Student: The target is YaaA, an S4 domain-containing protein from Bacillota: MKVTITTEFITLGQFLKHADLVATGGQVKPFLESNTVLVNNQPTVQRGKKLYPGDSISIRGKMYLLVKR

The starting binder is this nanobody: EVQLVESGGGVVQPGGSLRLSCAASGFAIRRYNLYWYRQAAGIERELIASIALAGTTEYVDSVKGRFTISRDNSENTMYLQMNSLRAEDTGLYYCTALREGESGGPNGEIYEYWGQGTLVTVSS

Folding the sequences together gives this model.
């Protein structure tokens, strides 16, 4: 599944909102505490982690590819 | 001093079972996401199982249905129950603990700890 951004990067917290995995920023920390999130196959717990075009994000068995417009 | 210490590795025949333990000292695992990795000779270290702080587990396909990760926060210990072991499961097994640091900001610290590994050998 491709996720398109128009900026140089977005944070993991912004990605979760953008992909409709959380509704608000306040839901980001509970989400990361309840789910294993991999960025480029590495576990990630930092909501401020910068994600760039070409990064892959895996959550709940689903793969997201970050792309730039 | 912070430590993760794996134990329970050994030699077992194909089809056998082992239970690995990962005992933490110097910190409380209840605040951490926990992971098992394995490394076979000549291969990069592979994440095989995870258990989130809130208890949700995930596995790679090659171990799903055979391995079970669990945590006991009161004993400060994580476990990996390995059933139906195969020759390809041979390797050095590491536990890790990972959490976001207290500042929580965009550049917040990450606390990450690794054990030294326990060897599992599956051979006939």
């Amino acid at each position: 599944m491709k996720v398109t951004i128009t900026t140089e990067f977005i944070t993991l917290g912004q990605f979760l909102k953008h992909a409709d995995l959380v509704a608000t920023g306040g839901q980001v920390k509970p989400f990361l505490e309840s789910n294993t999130v991999l960025v480029n196959n590495q576990p990630t717990v930092q909501r401020g982690k910068k994600l760039y075009p070409g990064d892959s994000i895996s959550i709940r068995g689903k793969m997201y590819l970050l792309v730039k417009r | 001093e912070v430590q993760l210490v794996e134990s329970g590795g050994g030699v077992v025949q194909p089809g056998g079972s082992l239970r690995l333990s990962c005992a933490a000292s110097g910190f409380a695992i209840r605040r951490y996401n926990l992971y098992w990795y394995r490394q076979a000779a000549g291969i990069e270290r592979e994440l095989i199982a995870s258990i989130a702080l809130a208890g949700t587990t995930e596995y790679v396909d090659s171990v799903k249905g055979r391995f079970t990760i669990s945590r006991d926060n009161s004993e400060n210990t994580m476990y990996l129950q390995m059933n139906s072991l195969r020759a390809e499961d041979t390797g050095l097994y590491y536990c890790t603990a990972l959490r976001e640091g207290e500042s929580g900001g965009p550049n917040g610290e990450i606390y990450e700890y690794w054990g030294q590994g326990t060897l599992v050998t599956v051979s006939s």

Where is the site?

Tutor: It centres on a helical stretch of the target, around Leu32 to Ser34, and loop residues including Asn35, Thr36, Pro43, Val45 and Gln46. Numbering runs sequentially along each chain, with no antibody scheme. Every structure and binding effect we discuss is computed rather than measured.

Student: What does Ala52Ser do in the binder's CDR2?

Tutor: The starting nanobody has no reliable pose, so Ala52's partners are unknown. Predicted binding stays about the same with the added hydroxyl, and the start remains the parent sequence, the one we build on.

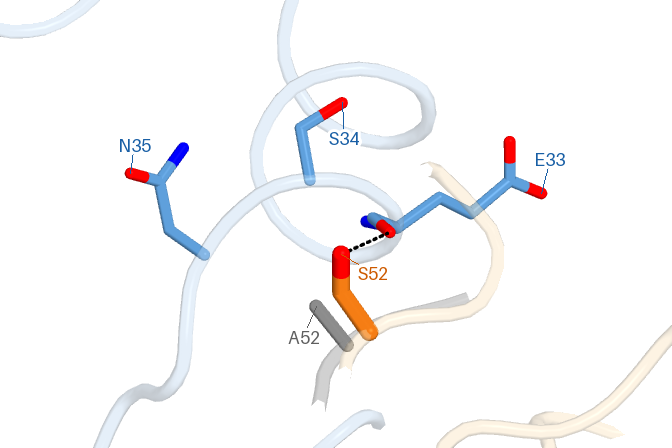
Ala52Ser near target Glu33, Ser34 and Asn35, with the old side chain gray, the new one orange and target residues blue. Dashes in these pictures mark polar contacts in a single prediction; the text goes by what most predictions agree on, which may be fewer bonds.

Student: And Tyr35Phe in CDR1 with Gly104Glu in CDR3?

Tutor: Neither original residue can be placed against the target. Expected affinity is essentially unchanged, and the pose stays uncertain.

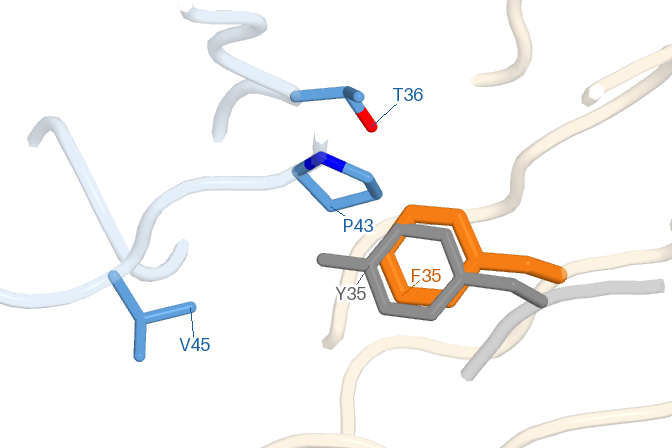
Tyr35Phe near target Thr36, Pro43 and Val45.

Student: What about Tyr35Met?

Tutor: Tyr35's contacts are still unknown, and this design is predicted to bind worse. An aromatic ring may be useful here, but there is no trustworthy structure to confirm it.

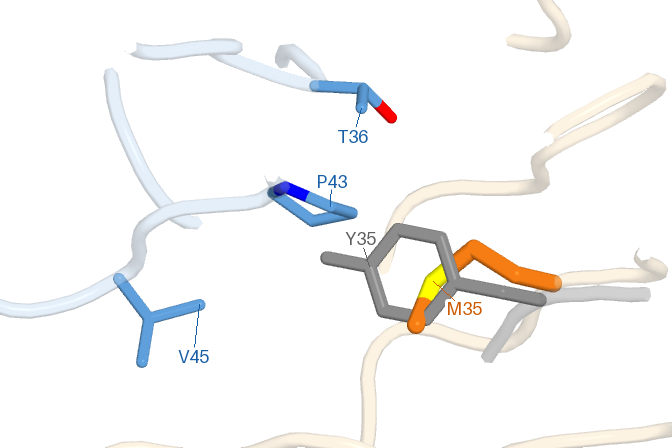
Tyr35Met near target Thr36, Pro43 and Val45.

Student: How about Thr56Asn in CDR2 with Glu100Asp in CDR3?

Tutor: Neither old residue has known partners. The modelled interaction gets stronger, and both mutations enter the parent sequence. A credible pose now places Asn56 against target Ser34 and Asp100 against target Gln46. Short polar side chains plausibly suit these polar partners, though neither mutation can take the credit alone.

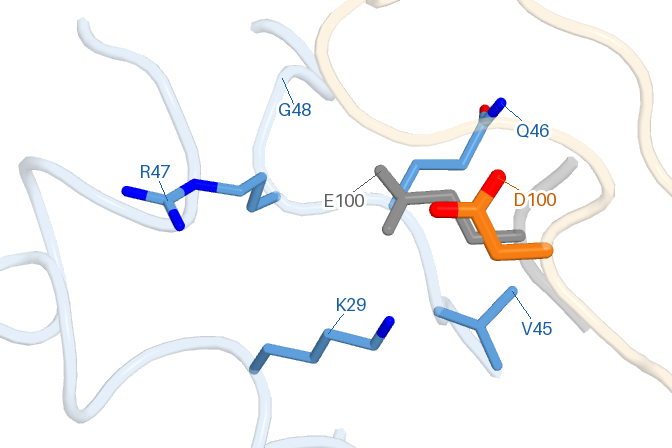
Glu100Asp near target Lys29, Val45 and Gln46.

Student: What happens with Asn33Tyr in CDR1?

Tutor: Asn33 only grazes target Leu32, Glu33 and Val45. The mutation is expected to enhance affinity greatly, so it joins the parent sequence. Tyr33 rests against all three and hydrogen-bonds to the Leu32 backbone. Its ring probably fills hydrophobic space that asparagine cannot, with the hydroxyl as a polar anchor.

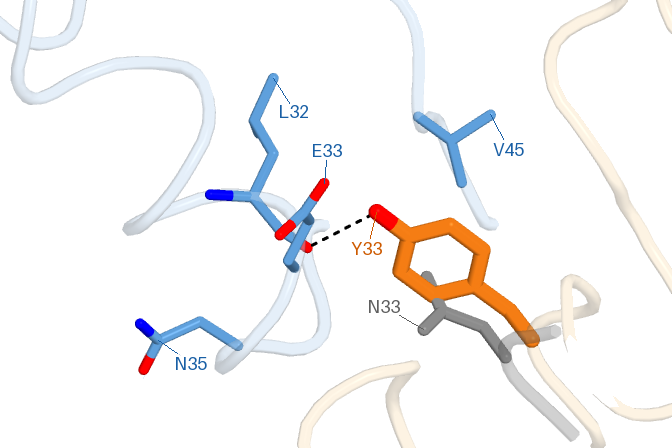
Asn33Tyr near target Leu32, Glu33 and Val45.

Student: And Asn56Thr with Pro106Asp in CDR3?

Tutor: Asn56 touches target Ser34, while Pro106 shares a backbone hydrogen bond with target Lys49. This design is expected to be a weaker binder. Thr56 bonds to the Ser34 backbone and Asp106 forms a salt bridge with target Arg47, but the Lys49 bond is gone. Losing proline's rigidity may outweigh the gains, although either mutation could be responsible.

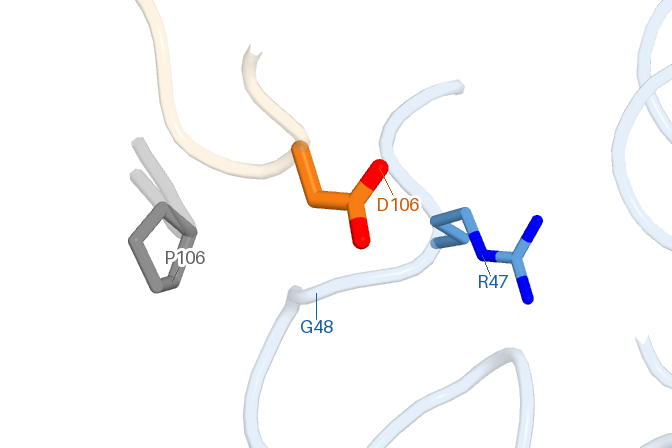
Pro106Asp near target Arg47 and Gly48, with the old binder laid onto the new pose.

Student: What does Tyr33Ala do?

Tutor: Tyr33 lies against target Leu32, Glu33 and Val45. Without it, the modelled interaction gets weaker. Alanine makes no lasting contact, and binder Asp100 and Glu109 lose their hydrogen bonds to target Gln46, suggesting that the ring also helps seat CDR3.

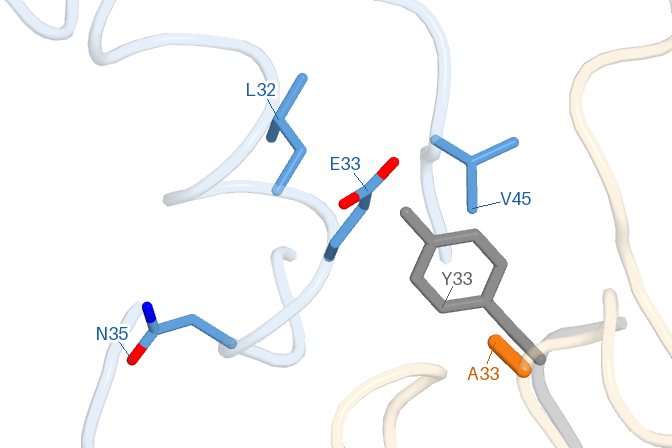
Tyr33Ala near target Leu32, Glu33 and Val45.

Student: And Ala52Pro?

Tutor: Ala52 nestles against target Ser34 and Asn35. Proline is expected to reduce affinity. It keeps both contacts, but binder Ala54 and Asn56 lose touch with Ser34, perhaps because its constrained backbone reshapes CDR2.

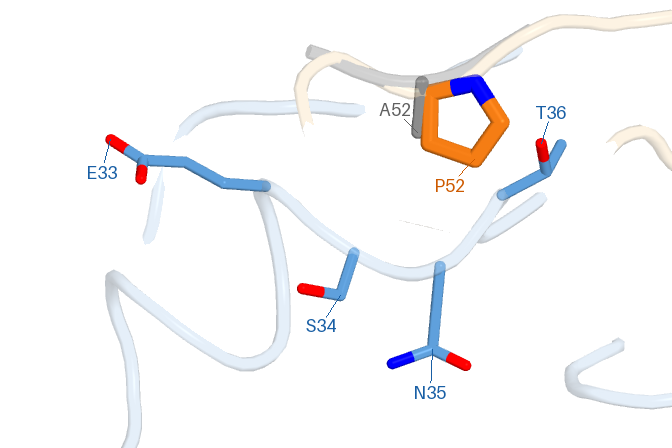
Ala52Pro near target Glu33 to Thr36.

Student: What about Ile110Leu in CDR3?

Tutor: Ile110 leans on target Gln46. The design is predicted to bind about equally well, so the parent sequence stands. Leucine makes the same contact, which apparently tolerates either branching pattern.

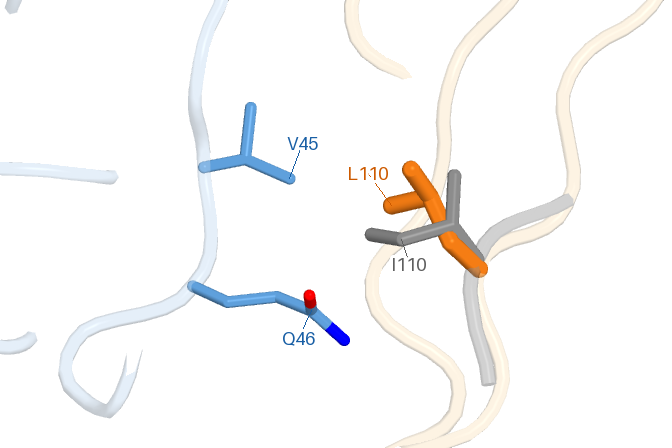
Ile110Leu near target Val45 and Gln46.

Student: And Asn107Thr, in the same loop?

Tutor: Asn107 brushes target Gln46, Gly48, Lys49 and Lys50. Modelled binding hardly changes, and asparagine stays. Threonine skims only Gln46, so those light contacts probably contribute little.

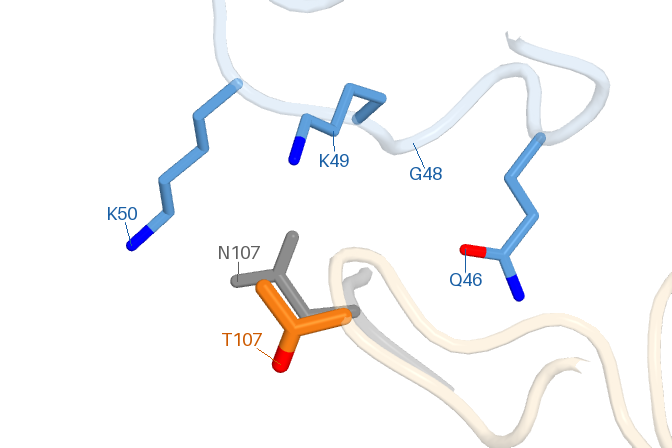
Asn107Thr near target Gln46, Gly48, Lys49 and Lys50.

Student: How does Leu53Pro in CDR2 fare?

Tutor: Leu53 sits against target Glu33, and their backbones share a hydrogen bond. This design is predicted to bind far worse. Proline still touches Glu33, but the bond disappears, plausibly because proline has no amide hydrogen and restricts the loop. Binder Tyr33 also loses contact with target Glu33, as does binder Glu58 with target Thr36.

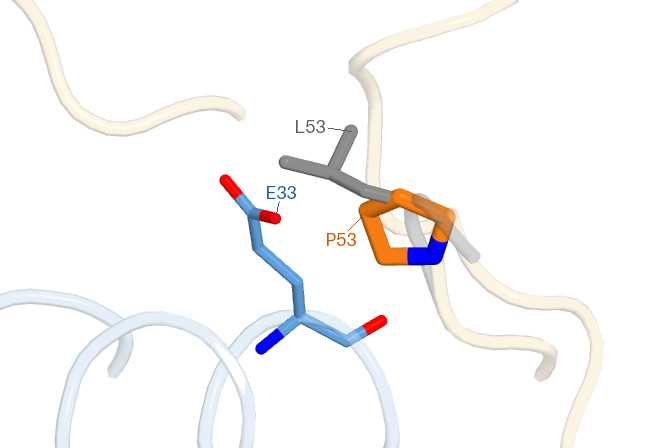
Leu53Pro beside target Glu33.

Student: What about Leu98Phe with Pro106Trp, both in CDR3?

Tutor: Leu98 covers target Pro43 and Val45, and Pro106 bonds to the backbone of target Lys49. The modelled interaction gets much weaker. Phe98 keeps the same partners, while Trp106 meets target Gly48 and lacks the Lys49 bond. Added bulk or altered loop shape could explain it, but the two mutations' effects cannot be separated.

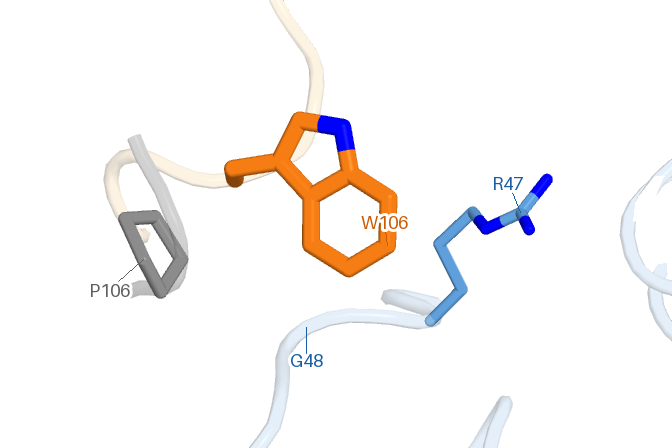
Pro106Trp near target Arg47 and Gly48.

Student: And Asp100Gln?

Tutor: Asp100 touches and hydrogen-bonds to target Gln46. Expected affinity stays level, so the parent sequence keeps aspartate. Gln100 retains the contact without the bond, and binder Glu109 also loses its bond to Gln46. New backbone hydrogen bonds may compensate, linking binder Pro106 to target Gly48 and binder Asn107 to target Gln46.

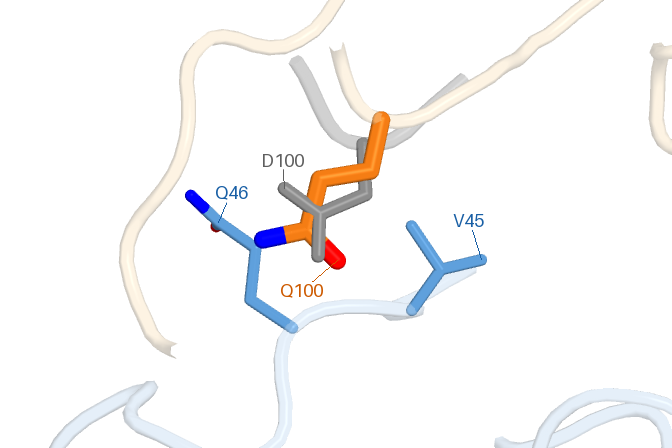
Asp100Gln near target Val45 and Gln46.

Student: What do Ala52Gln and Ala54Lys do together?

Tutor: Both CDR2 alanines touch target Ser34; Ala52 also meets target Asn35, and Ala54 bonds to the backbone of target Glu33. The design is expected to be a much weaker binder. Yet Gln52 adds hydrogen bonds to target Thr36 and the backbones of Leu32 and Asn35. Lys54 keeps its backbone bond but rests on Glu33 instead of Ser34. The contacts do not readily explain the drop, though one or both long side chains may be costly to accommodate.

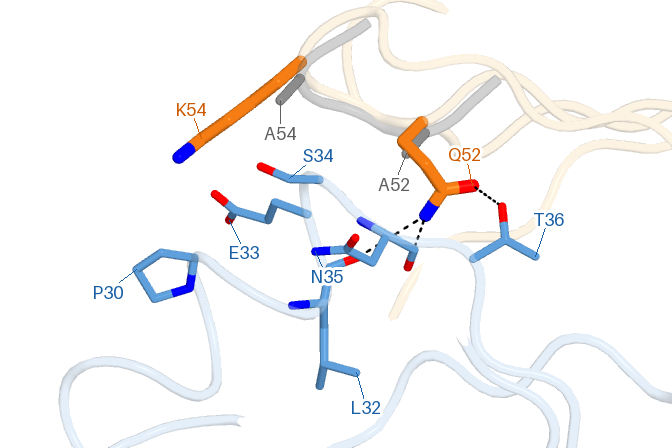
Ala52Gln and Ala54Lys near target Leu32 to Thr36.

Student: And Asn56Tyr?

Tutor: Asn56 lies against target Ser34. With tyrosine, the nanobody is predicted to bind worse. The ring touches the same serine, so the contacts leave the cause unclear.

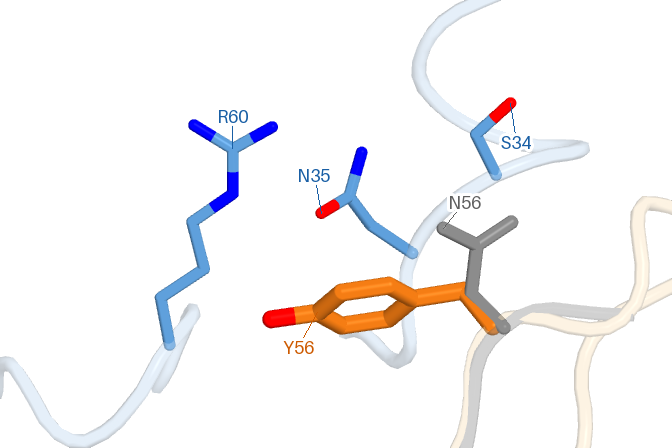
Asn56Tyr near target Ser34, Asn35 and Arg60.

Student: What about Tyr33Leu?

Tutor: Tyr33 spans target Leu32, Glu33 and Val45, bonding to the Leu32 backbone. The mutation is expected to reduce affinity sharply. Leucine scarcely reaches target Leu32, Asn35 and Val45. Despite some gains elsewhere, binder Ala54 loses its bond to target Glu33, and binder Glu102 comes near that like-charged residue. Hydrophobicity alone seems unable to replace tyrosine's reach and hydroxyl.

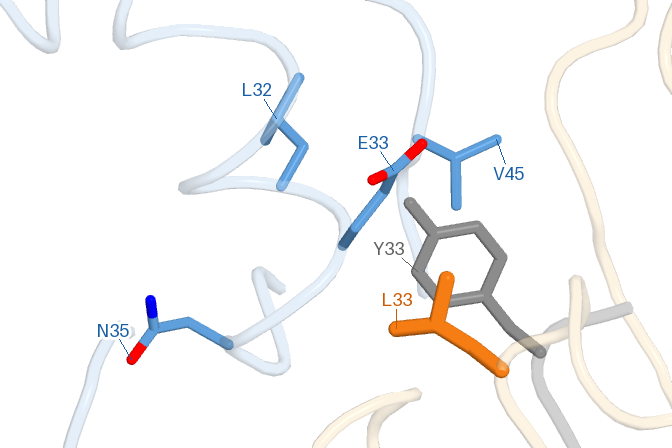
Tyr33Leu near target Leu32, Glu33, Asn35 and Val45.

Student: And Leu53Ile?

Tutor: Leu53 contacts target Glu33 and bonds to its backbone. This design is predicted to bind better and becomes the parent sequence. Isoleucine keeps both interactions, so contacts do not explain the gain; its branching close to the backbone may steady the loop.

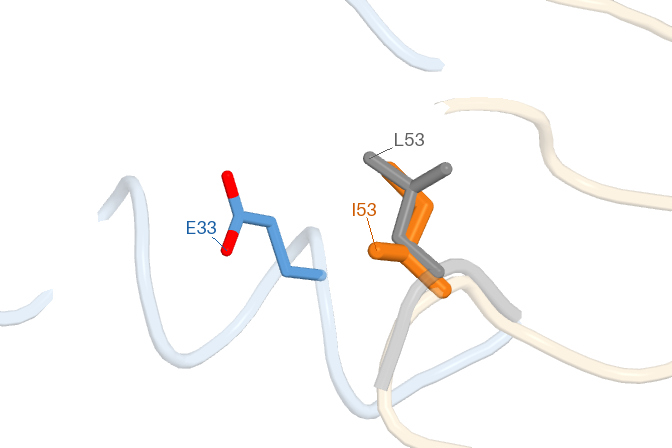
Leu53Ile beside target Glu33.

Student: Which design comes out best overall?

Tutor: The one carrying Asn33Tyr, Leu53Ile, Thr56Asn and Glu100Asp. It has a confidently modelled interface and is predicted to bind far better than the start. Its sequence is: EVQLVESGGGVVQPGGSLRLSCAASGFAIRRYYLYWYRQAAGIERELIASIAIAGNTEYVDSVKGRFTISRDNSENTMYLQMNSLRAEDTGLYYCTALRDGESGGPNGEIYEYWGQGTLVTVSS

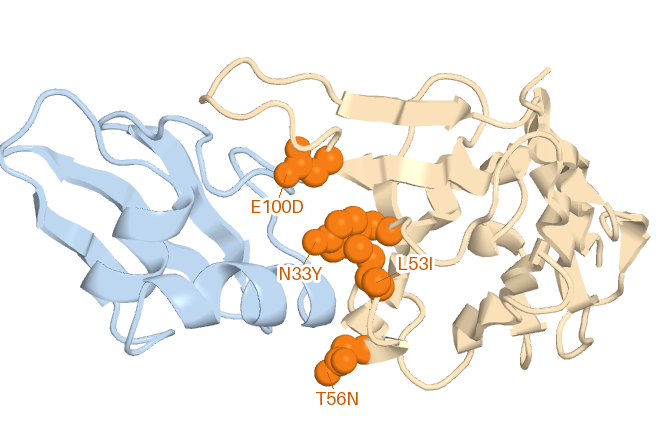
The final complex, with the target pale blue, the binder pale orange and side chains that differ from the start as orange spheres.

Student: So what does this target want from a binder?

Tutor: The predictions favor tyrosine at binder position 33, covering target Leu32, Glu33 and Val45 and bonding to the helix backbone. In CDR2, they favor isoleucine at 53, small residues at 52 and 54, and asparagine at 56, with the backbones of 53 and 54 bonded to target Glu33.

In CDR3, the favored design sets hydrophobic Leu98 on target Pro43 and Val45 and pairs acidic Glu102 with target Lys29. It surrounds target Gln46 with backbone hydrogen bonds, a polar residue at 100 and an aliphatic one at 110. Binder Tyr35, Leu47 and Ser50 add contacts with target Pro43, Leu38 and Thr36, respectively.

The predictions argue against proline at binder positions 52 or 53, alanine or leucine at 33, methionine at 35 and tyrosine at 56. Keeping Pro106 and avoiding long side chains at 52 and 54 also look prudent, though that evidence comes from paired mutations.